A tyrosine on a loop, with a lysine beside it and an arginine on another loop close by, marks the site we are looking at. It belongs to our target, a bacterial STAS-like domain-containing protein, and the binder is an antibody Fv. Every structure and outcome here is a computer prediction, and none is a measurement.

Here is the target: MTQSRVSVAKDFSKYPAGRFIADGPASGEEFRERFLLPALRNNNSLIIELDGTRGYGSSFLEEAFGGAVREGFGPDFVRESIELVTDDESLKEEIYDYIDHGANPE

And here is the starting design: VH: QITLKESGPTLVKPTQTLTLTCTVSGFSVTKHEMHWIRQPPGKALEWLGVIFVTGGPKYNAAFMSRLTITKDNSKNQVVLTMNNMDPVDTATYYCARLDLEDDADDYWGQGTLVTVSS VL: DIQMTQSPSSLSASVGDRVTITCKASQDVDKYLAWYQQKPGKAPKLLIYDASSRYTGVPDRFSGSGYGTDFTFTISSLQPEDIATYFCQQPKKLPWTFGQGTKLEIK

Predicted starting complex, target first:
């Protein structure tokens, strides 16, 4: 099994923001398209380092992770394909919740 | 050794376009966010924008309509273009790599004074 | 945008004095507050990041504290080489914003 690693802060942006690419750079859609979907499509495991940014908005996280489910990947598959690395356990829980509810965001 | 150096014109006439180049040595512009910051004489620093690792720029809304930041990975350079210069744009312009967290880094260019005058 | 307001705008003190400069953010910036020293004709130099962490090579007499919106920068015993302008900066949110500066002179 191939495993790759991405740091949001170092490889993407210290200022992730917005839901869609149309909202501007460093959006949840952009992160999903650049890093998450390629890993899912290739059945690779992806380690995602979340610390080092200036924080995450709910729209960013929901589009990046819940959006992967809407792209046709089952929630259990998405969960099993990623490893979230952060000192913030509530951030992990929020992301897993977006994955679990990706097909029907509230 | 890490160095950043701004180069370009030091005198620009009103309405002209300013182009400044930041030439970087000691690290790759593909690996760090790069910032442009200016300081009008005797005034506070003003953040102009950043270019992210992925190549996407973000601009200060006050300058957004006339500001472009790009990078040339092959030359290890970051380029600032500012249209429609006005005398109030007279400032020292800096490029910078600033990681202000964890193992902070504080790398500034020496700055270049750009005077906008008839 | 987050406005950064410093007090005082200028300050005169004697060698050996304790110097305190304050910075107030118009919005919560958590710990994300930096302090810089700038001498005439030079680029700024980072002294403090994350409100209280000293940058590499910065003498112990420089310190910072605060969280949220109210921040303090202290020089515990002023030295002759500390003549400069000092300013705060928030890197929490883009655009980055800077305090107007405090000009420090020695009597």

Binder residues carry HC or LC, for heavy or light chain, and residues without a prefix are the target's. Numbering runs sequentially along each chain.

At the start, HC Phe52, LC Leu94 and LC Trp96 gather around that tyrosine, Tyr15. HC Glu33 and HC Asp99 meet Lys14, while HC Glu101 and LC Tyr32 meet Arg54. This design is our first lead, and each mutant is made from the current lead and compared with it.

When HC Phe52→Glu is introduced, predicted binding is weakened. The phenylalanine, in CDR-H2, lies against Ser13, Tyr15, Pro25 and Ala26. The mutant cannot be placed reliably, so we cannot say what glutamate does in this background.

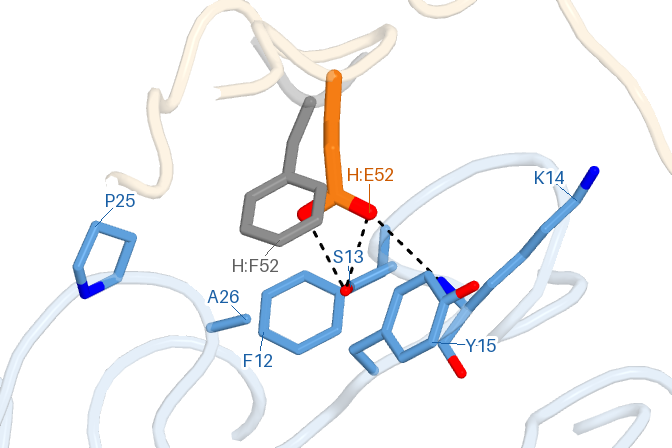
HC Phe52→Glu, with the old side chain in gray, the new one in orange, and target residues including Ser13, Tyr15, Pro25 and Ala26 in blue. Only one of the repeated predictions is pictured each time, with dashes for its possible hydrogen bonds; the discussion ignores those that don't recur across predictions.

Following HC Thr54→Glu, the target is expected to be bound far worse than by the current lead. This CDR-H2 threonine nestles against Phe12 and Arg34. A longer, charged side chain may not fit there, even beside an arginine, though we have no trustworthy structure to check.

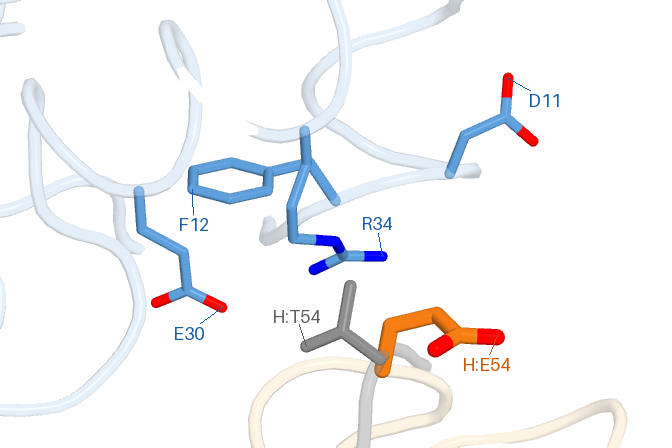
HC Thr54→Glu beside the target's Asp11, Phe12, Glu30 and Arg34.

After HC Glu33→Ala, the binder is predicted to hold on far more loosely. The glutamate, in CDR-H1, rests on Lys14 and hydrogen-bonds to its backbone. The mutant's placement is uncertain, but a methyl group has neither that reach nor that polarity.

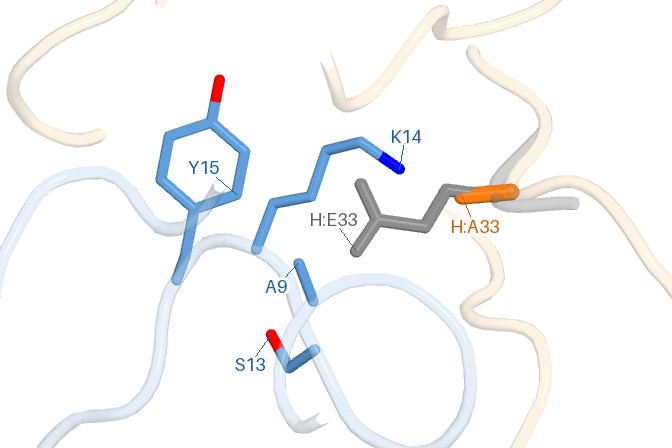
HC Glu33→Ala, overlaid on the earlier design's pose, with Ser13, Lys14 and Tyr15.

With HC Gly56→Val introduced, computed binding is greatly weakened. The glycine only grazes Pro25, and no dependable pose emerges for the mutant, so contacts tell us little. Perhaps CDR-H2 needs a backbone shape that glycine adopts easily, or has no room for a branched side chain.

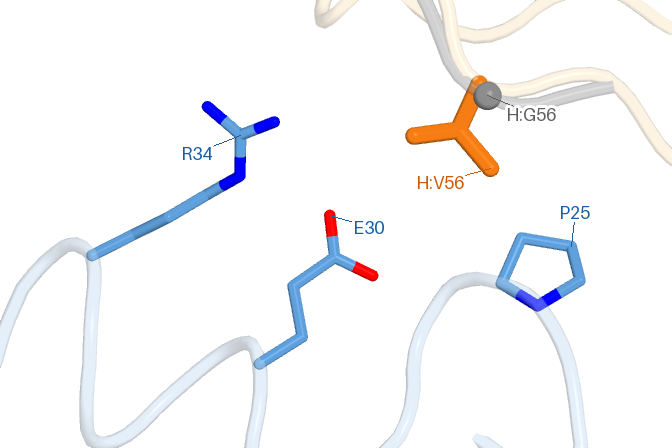
HC Gly56→Val, superimposed on the earlier pose, with Pro25, Glu30 and Arg34.

Following HC Val53→Ile, the target is predicted to be bound much worse. The valine sits against Asp11, and isoleucine adds just one carbon. That suggests a tight space in this part of CDR-H2, although the mutant's geometry is too uncertain to show a clash.

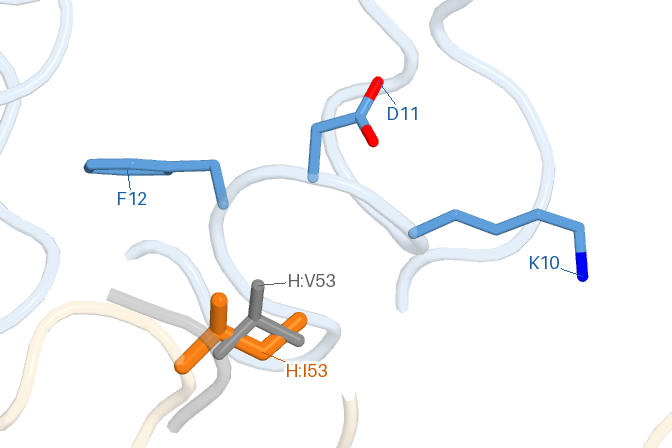
HC Val53→Ile near Lys10, Asp11 and Phe12.

After HC Pro57→Ala, the modelled binder holds on more tightly, and this mutant becomes the current lead. Both residues merely brush Pro25, but along the loop HC Val53 now reaches Phe12. Proline restricts the backbone, so removing it may let CDR-H2 settle better against the target.

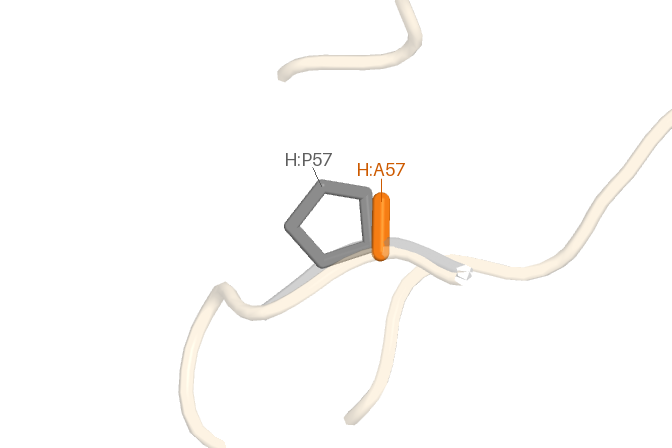
HC Pro57→Ala, with no target residue close enough to be drawn.

When LC Tyr32→Asn goes into this lead, predicted binding falls sharply. The CDR-L1 tyrosine lies against Arg54. Asparagine offers that arginine a hydrogen bond instead, and HC Val53 loses touch with Phe12. An aromatic ring gives arginine a broad surface to rest on, which a small amide apparently cannot replace.

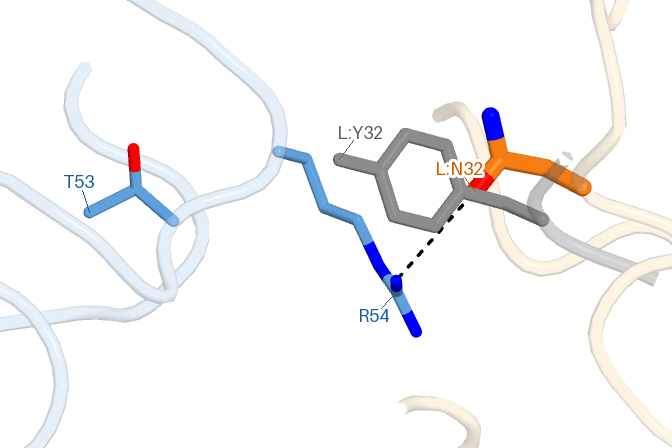
LC Tyr32→Asn beside Thr53 and Arg54.

Following LC Tyr32→Glu, we again expect the target to be bound far worse. An acid could in principle pair with Arg54, but no convincing pose is found. Taken together, the two substitutions suggest that the ring's packing matters more here than polarity or charge.

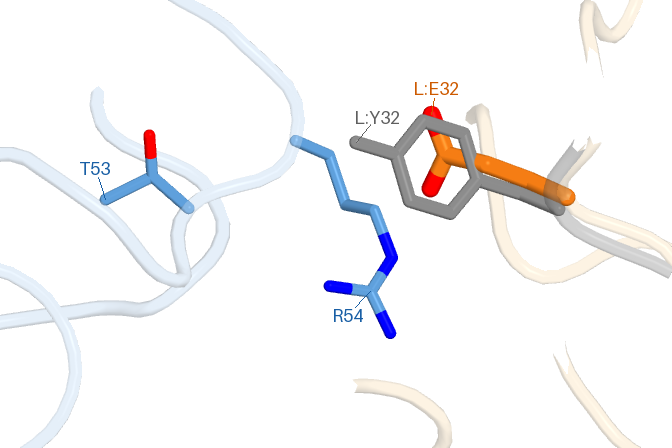
LC Tyr32→Glu, laid onto the earlier pose, with Thr53 and Arg54.

After HC Phe52→Glu, now made alongside HC Ala57, the binder is predicted to grip more tightly than the current lead, and we keep the mutation. The ring's broad contact gives way to packing and a hydrogen bond at Ser13. HC Lys58 now hydrogen-bonds to the Tyr15 backbone and leans on Pro25, while HC Glu33 trades its earlier Lys14 contacts for a salt bridge.

Notice that this same mutation was unfavorable in the starting design. The backgrounds differ only at HC position 57, so a plausible reading is that the loop can make use of glutamate once the proline is gone.

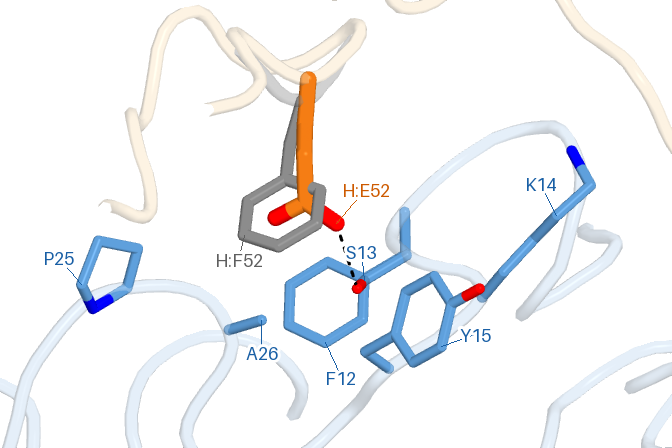
HC Phe52→Glu among Ser13, Lys14, Tyr15, Pro25 and Ala26.

When LC Pro91→Glu is introduced, computed binding improves, and this mutation is carried forward too. The backbone at this CDR-L3 position keeps its hydrogen bonds to Tyr15 and Arg54, and the new side chain adds a salt bridge to Arg54. That seems to outweigh the loss of the bridge between HC Glu33 and Lys14.

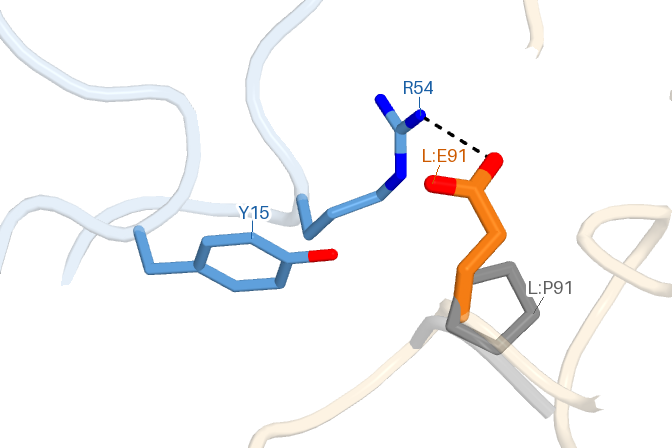
LC Pro91→Glu with Tyr15 and Arg54.

Following HC Thr54→Asn, the target is expected to be bound much worse. Asparagine keeps the Phe12 contact and the backbone hydrogen bond to Arg34, and even adds a bond to the Phe12 backbone. But it no longer packs against Arg34, and HC Val53 comes away from Phe12. Close fit appears to be worth more than the added bond.

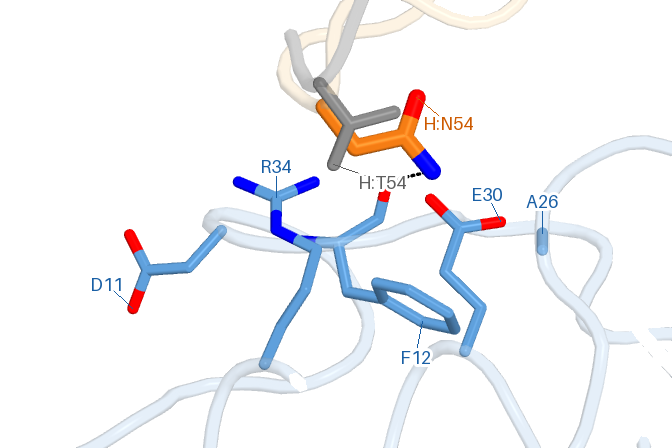
HC Thr54→Asn near Asp11, Phe12, Glu30 and Arg34.

After LC Trp96→Phe, the predicted hold is far looser. This CDR-L3 tryptophan hydrogen-bonds to Tyr15, whereas phenylalanine, lacking the ring nitrogen, can only lie against it. HC Glu33 picks up contacts with Tyr15, and HC Glu52 with the Lys14 backbone, but HC Val53 leaves Asp11 and Phe12, and HC Lys58 leaves Pro25. The tryptophan may therefore help to position the whole interface.

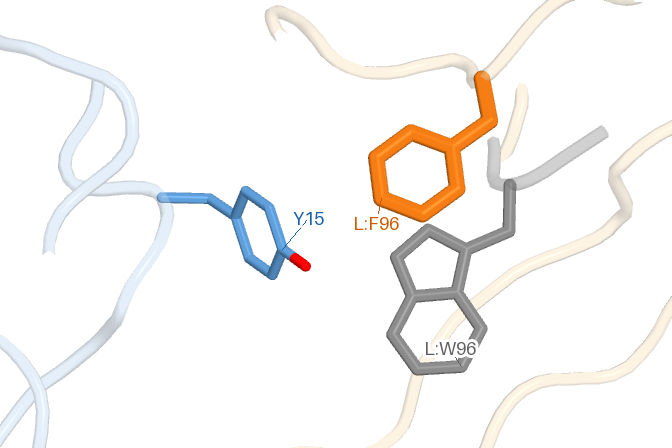
LC Trp96→Phe next to Tyr15.

With HC Thr54→Val introduced, modelled binding is weakened. Valine has nearly threonine's shape and preserves its contacts with Phe12 and Arg34, though HC Val53 again loses Phe12. The penalty is smaller than for glutamate or asparagine, which suggests that a compact, branched shape does part of the job and the hydroxyl also contributes.

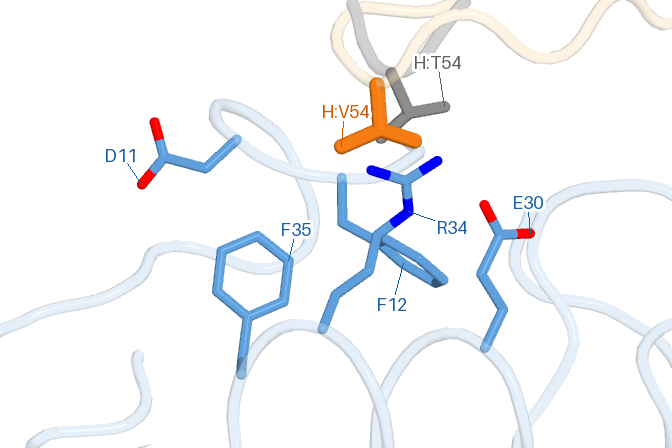
HC Thr54→Val among Phe12, Glu30, Arg34 and Phe35.

Following LC Glu91→Tyr, the target is predicted to be bound far worse. The backbone hydrogen bonds survive, but the salt bridge to Arg54 is replaced by ring packing. Compare LC position 32: the same arginine seems to prefer a ring there and a negative charge here.

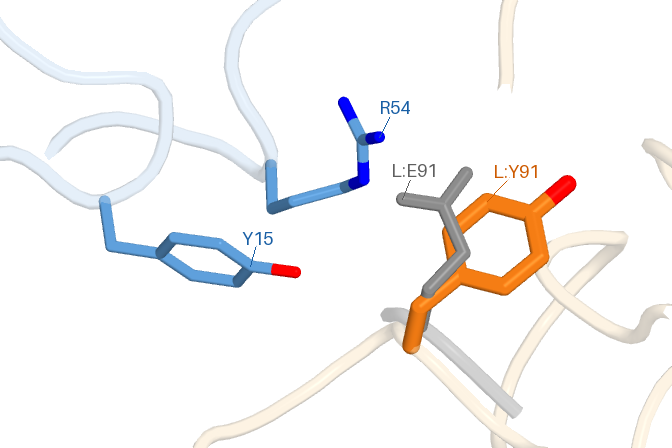
LC Glu91→Tyr with Tyr15 and Arg54.

After LC Leu94→Met, the binder is expected to hold on more loosely. Both side chains reach from CDR-L3 to touch Tyr15, so the contacts do not explain the difference. Methionine is more flexible and may cost more to fix in place.

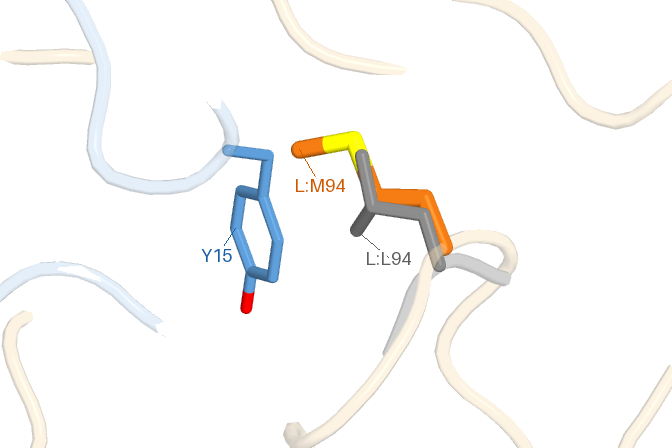
LC Leu94→Met beside Tyr15.

When HC Leu100→Ile is introduced, predicted binding is essentially unchanged. The CDR-H3 leucine only skims Lys14 and Arg54, while isoleucine settles against Arg54. HC Glu33 also regains packing and a salt bridge with Lys14, and HC Glu101 touches Lys10. These additions bring no clear benefit, and the lead keeps its leucine.

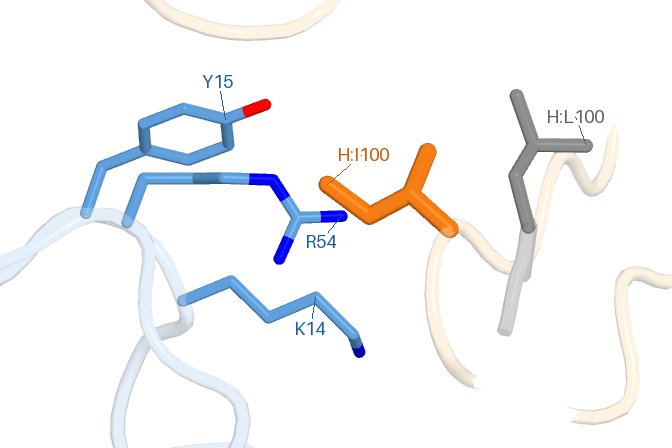
HC Leu100→Ile near Lys14, Tyr15 and Arg54.

Following HC Lys58→Phe, the computed result is that the target is bound much worse. This CDR-H2 lysine rests on Pro25 and hydrogen-bonds to the Tyr15 backbone. We have no reliable pose for the mutant, but a phenyl ring cannot donate that bond and may be too bulky.

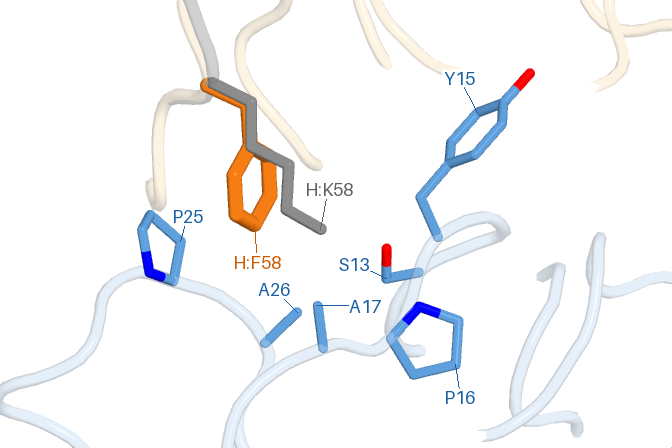
HC Lys58→Phe, overlaid on the earlier pose, with Tyr15, Pro16, Ala17 and Pro25.

After HC Ala57→Val, the binder is predicted to hold on about as tightly as the current lead, so alanine stays. Either residue makes only glancing contact with Pro25. This fits the idea that the earlier gain comes from removing proline, more than from anything particular to alanine.

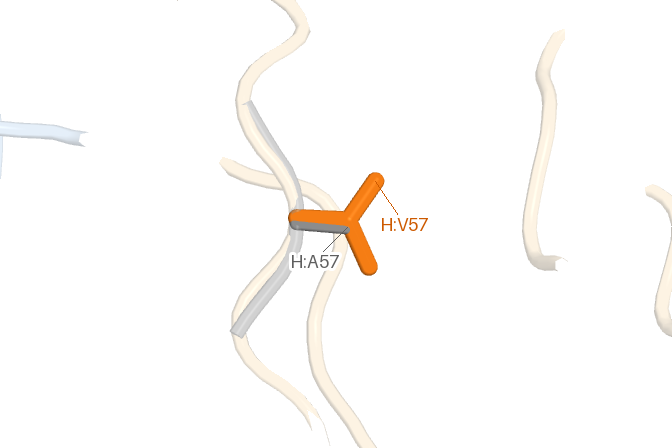
HC Ala57→Val, with no target residue near enough to show.

The best design overall therefore carries HC Pro57→Ala, HC Phe52→Glu and LC Pro91→Glu. It is predicted to bind far better than the start, and its interface is modelled with confidence.

Here is its sequence: VH: QITLKESGPTLVKPTQTLTLTCTVSGFSVTKHEMHWIRQPPGKALEWLGVIEVTGGAKYNAAFMSRLTITKDNSKNQVVLTMNNMDPVDTATYYCARLDLEDDADDYWGQGTLVTVSS VL: DIQMTQSPSSLSASVGDRVTITCKASQDVDKYLAWYQQKPGKAPKLLIYDASSRYTGVPDRFSGSGYGTDFTFTISSLQPEDIATYFCQQEKKLPWTFGQGTKLEIK

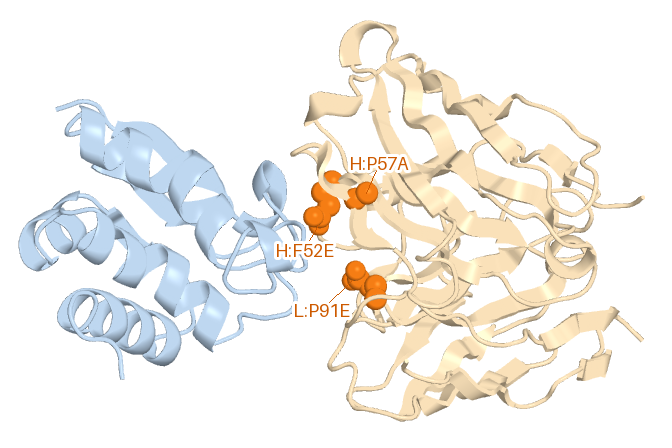
The whole final complex, with the target in pale blue, the binder in pale orange, and side chains that differ from the start as orange spheres.

So what does this target want from a binder? Around Tyr15, the predictions favor a hydrogen-bonding ring at LC Trp96, a branched hydrophobe at LC Leu94, and a long donor at HC Lys58 to reach the backbone. At Arg54, they favor an aromatic face from LC Tyr32 together with an acid at LC Glu91. In the final model, HC Asp99 pairs with Lys10 and Lys14, and HC Glu101 with Lys14, although neither acid is tested by mutation.

Along CDR-H2, the predictions favor compact side chains: HC Val53 against Asp11 and Phe12, HC Thr54 against Phe12 and Arg34, and glycine at HC position 56. They prefer alanine or valine to proline at HC position 57, and with alanine there, they favor HC Glu52 facing Ser13.

They argue against enlarging HC Val53, HC Thr54 or HC Gly56, against trimming HC Glu33 to alanine, at least in the starting background, and against assuming that any acid near an arginine will help. At this site, charge appears to pay off only where the shape already fits.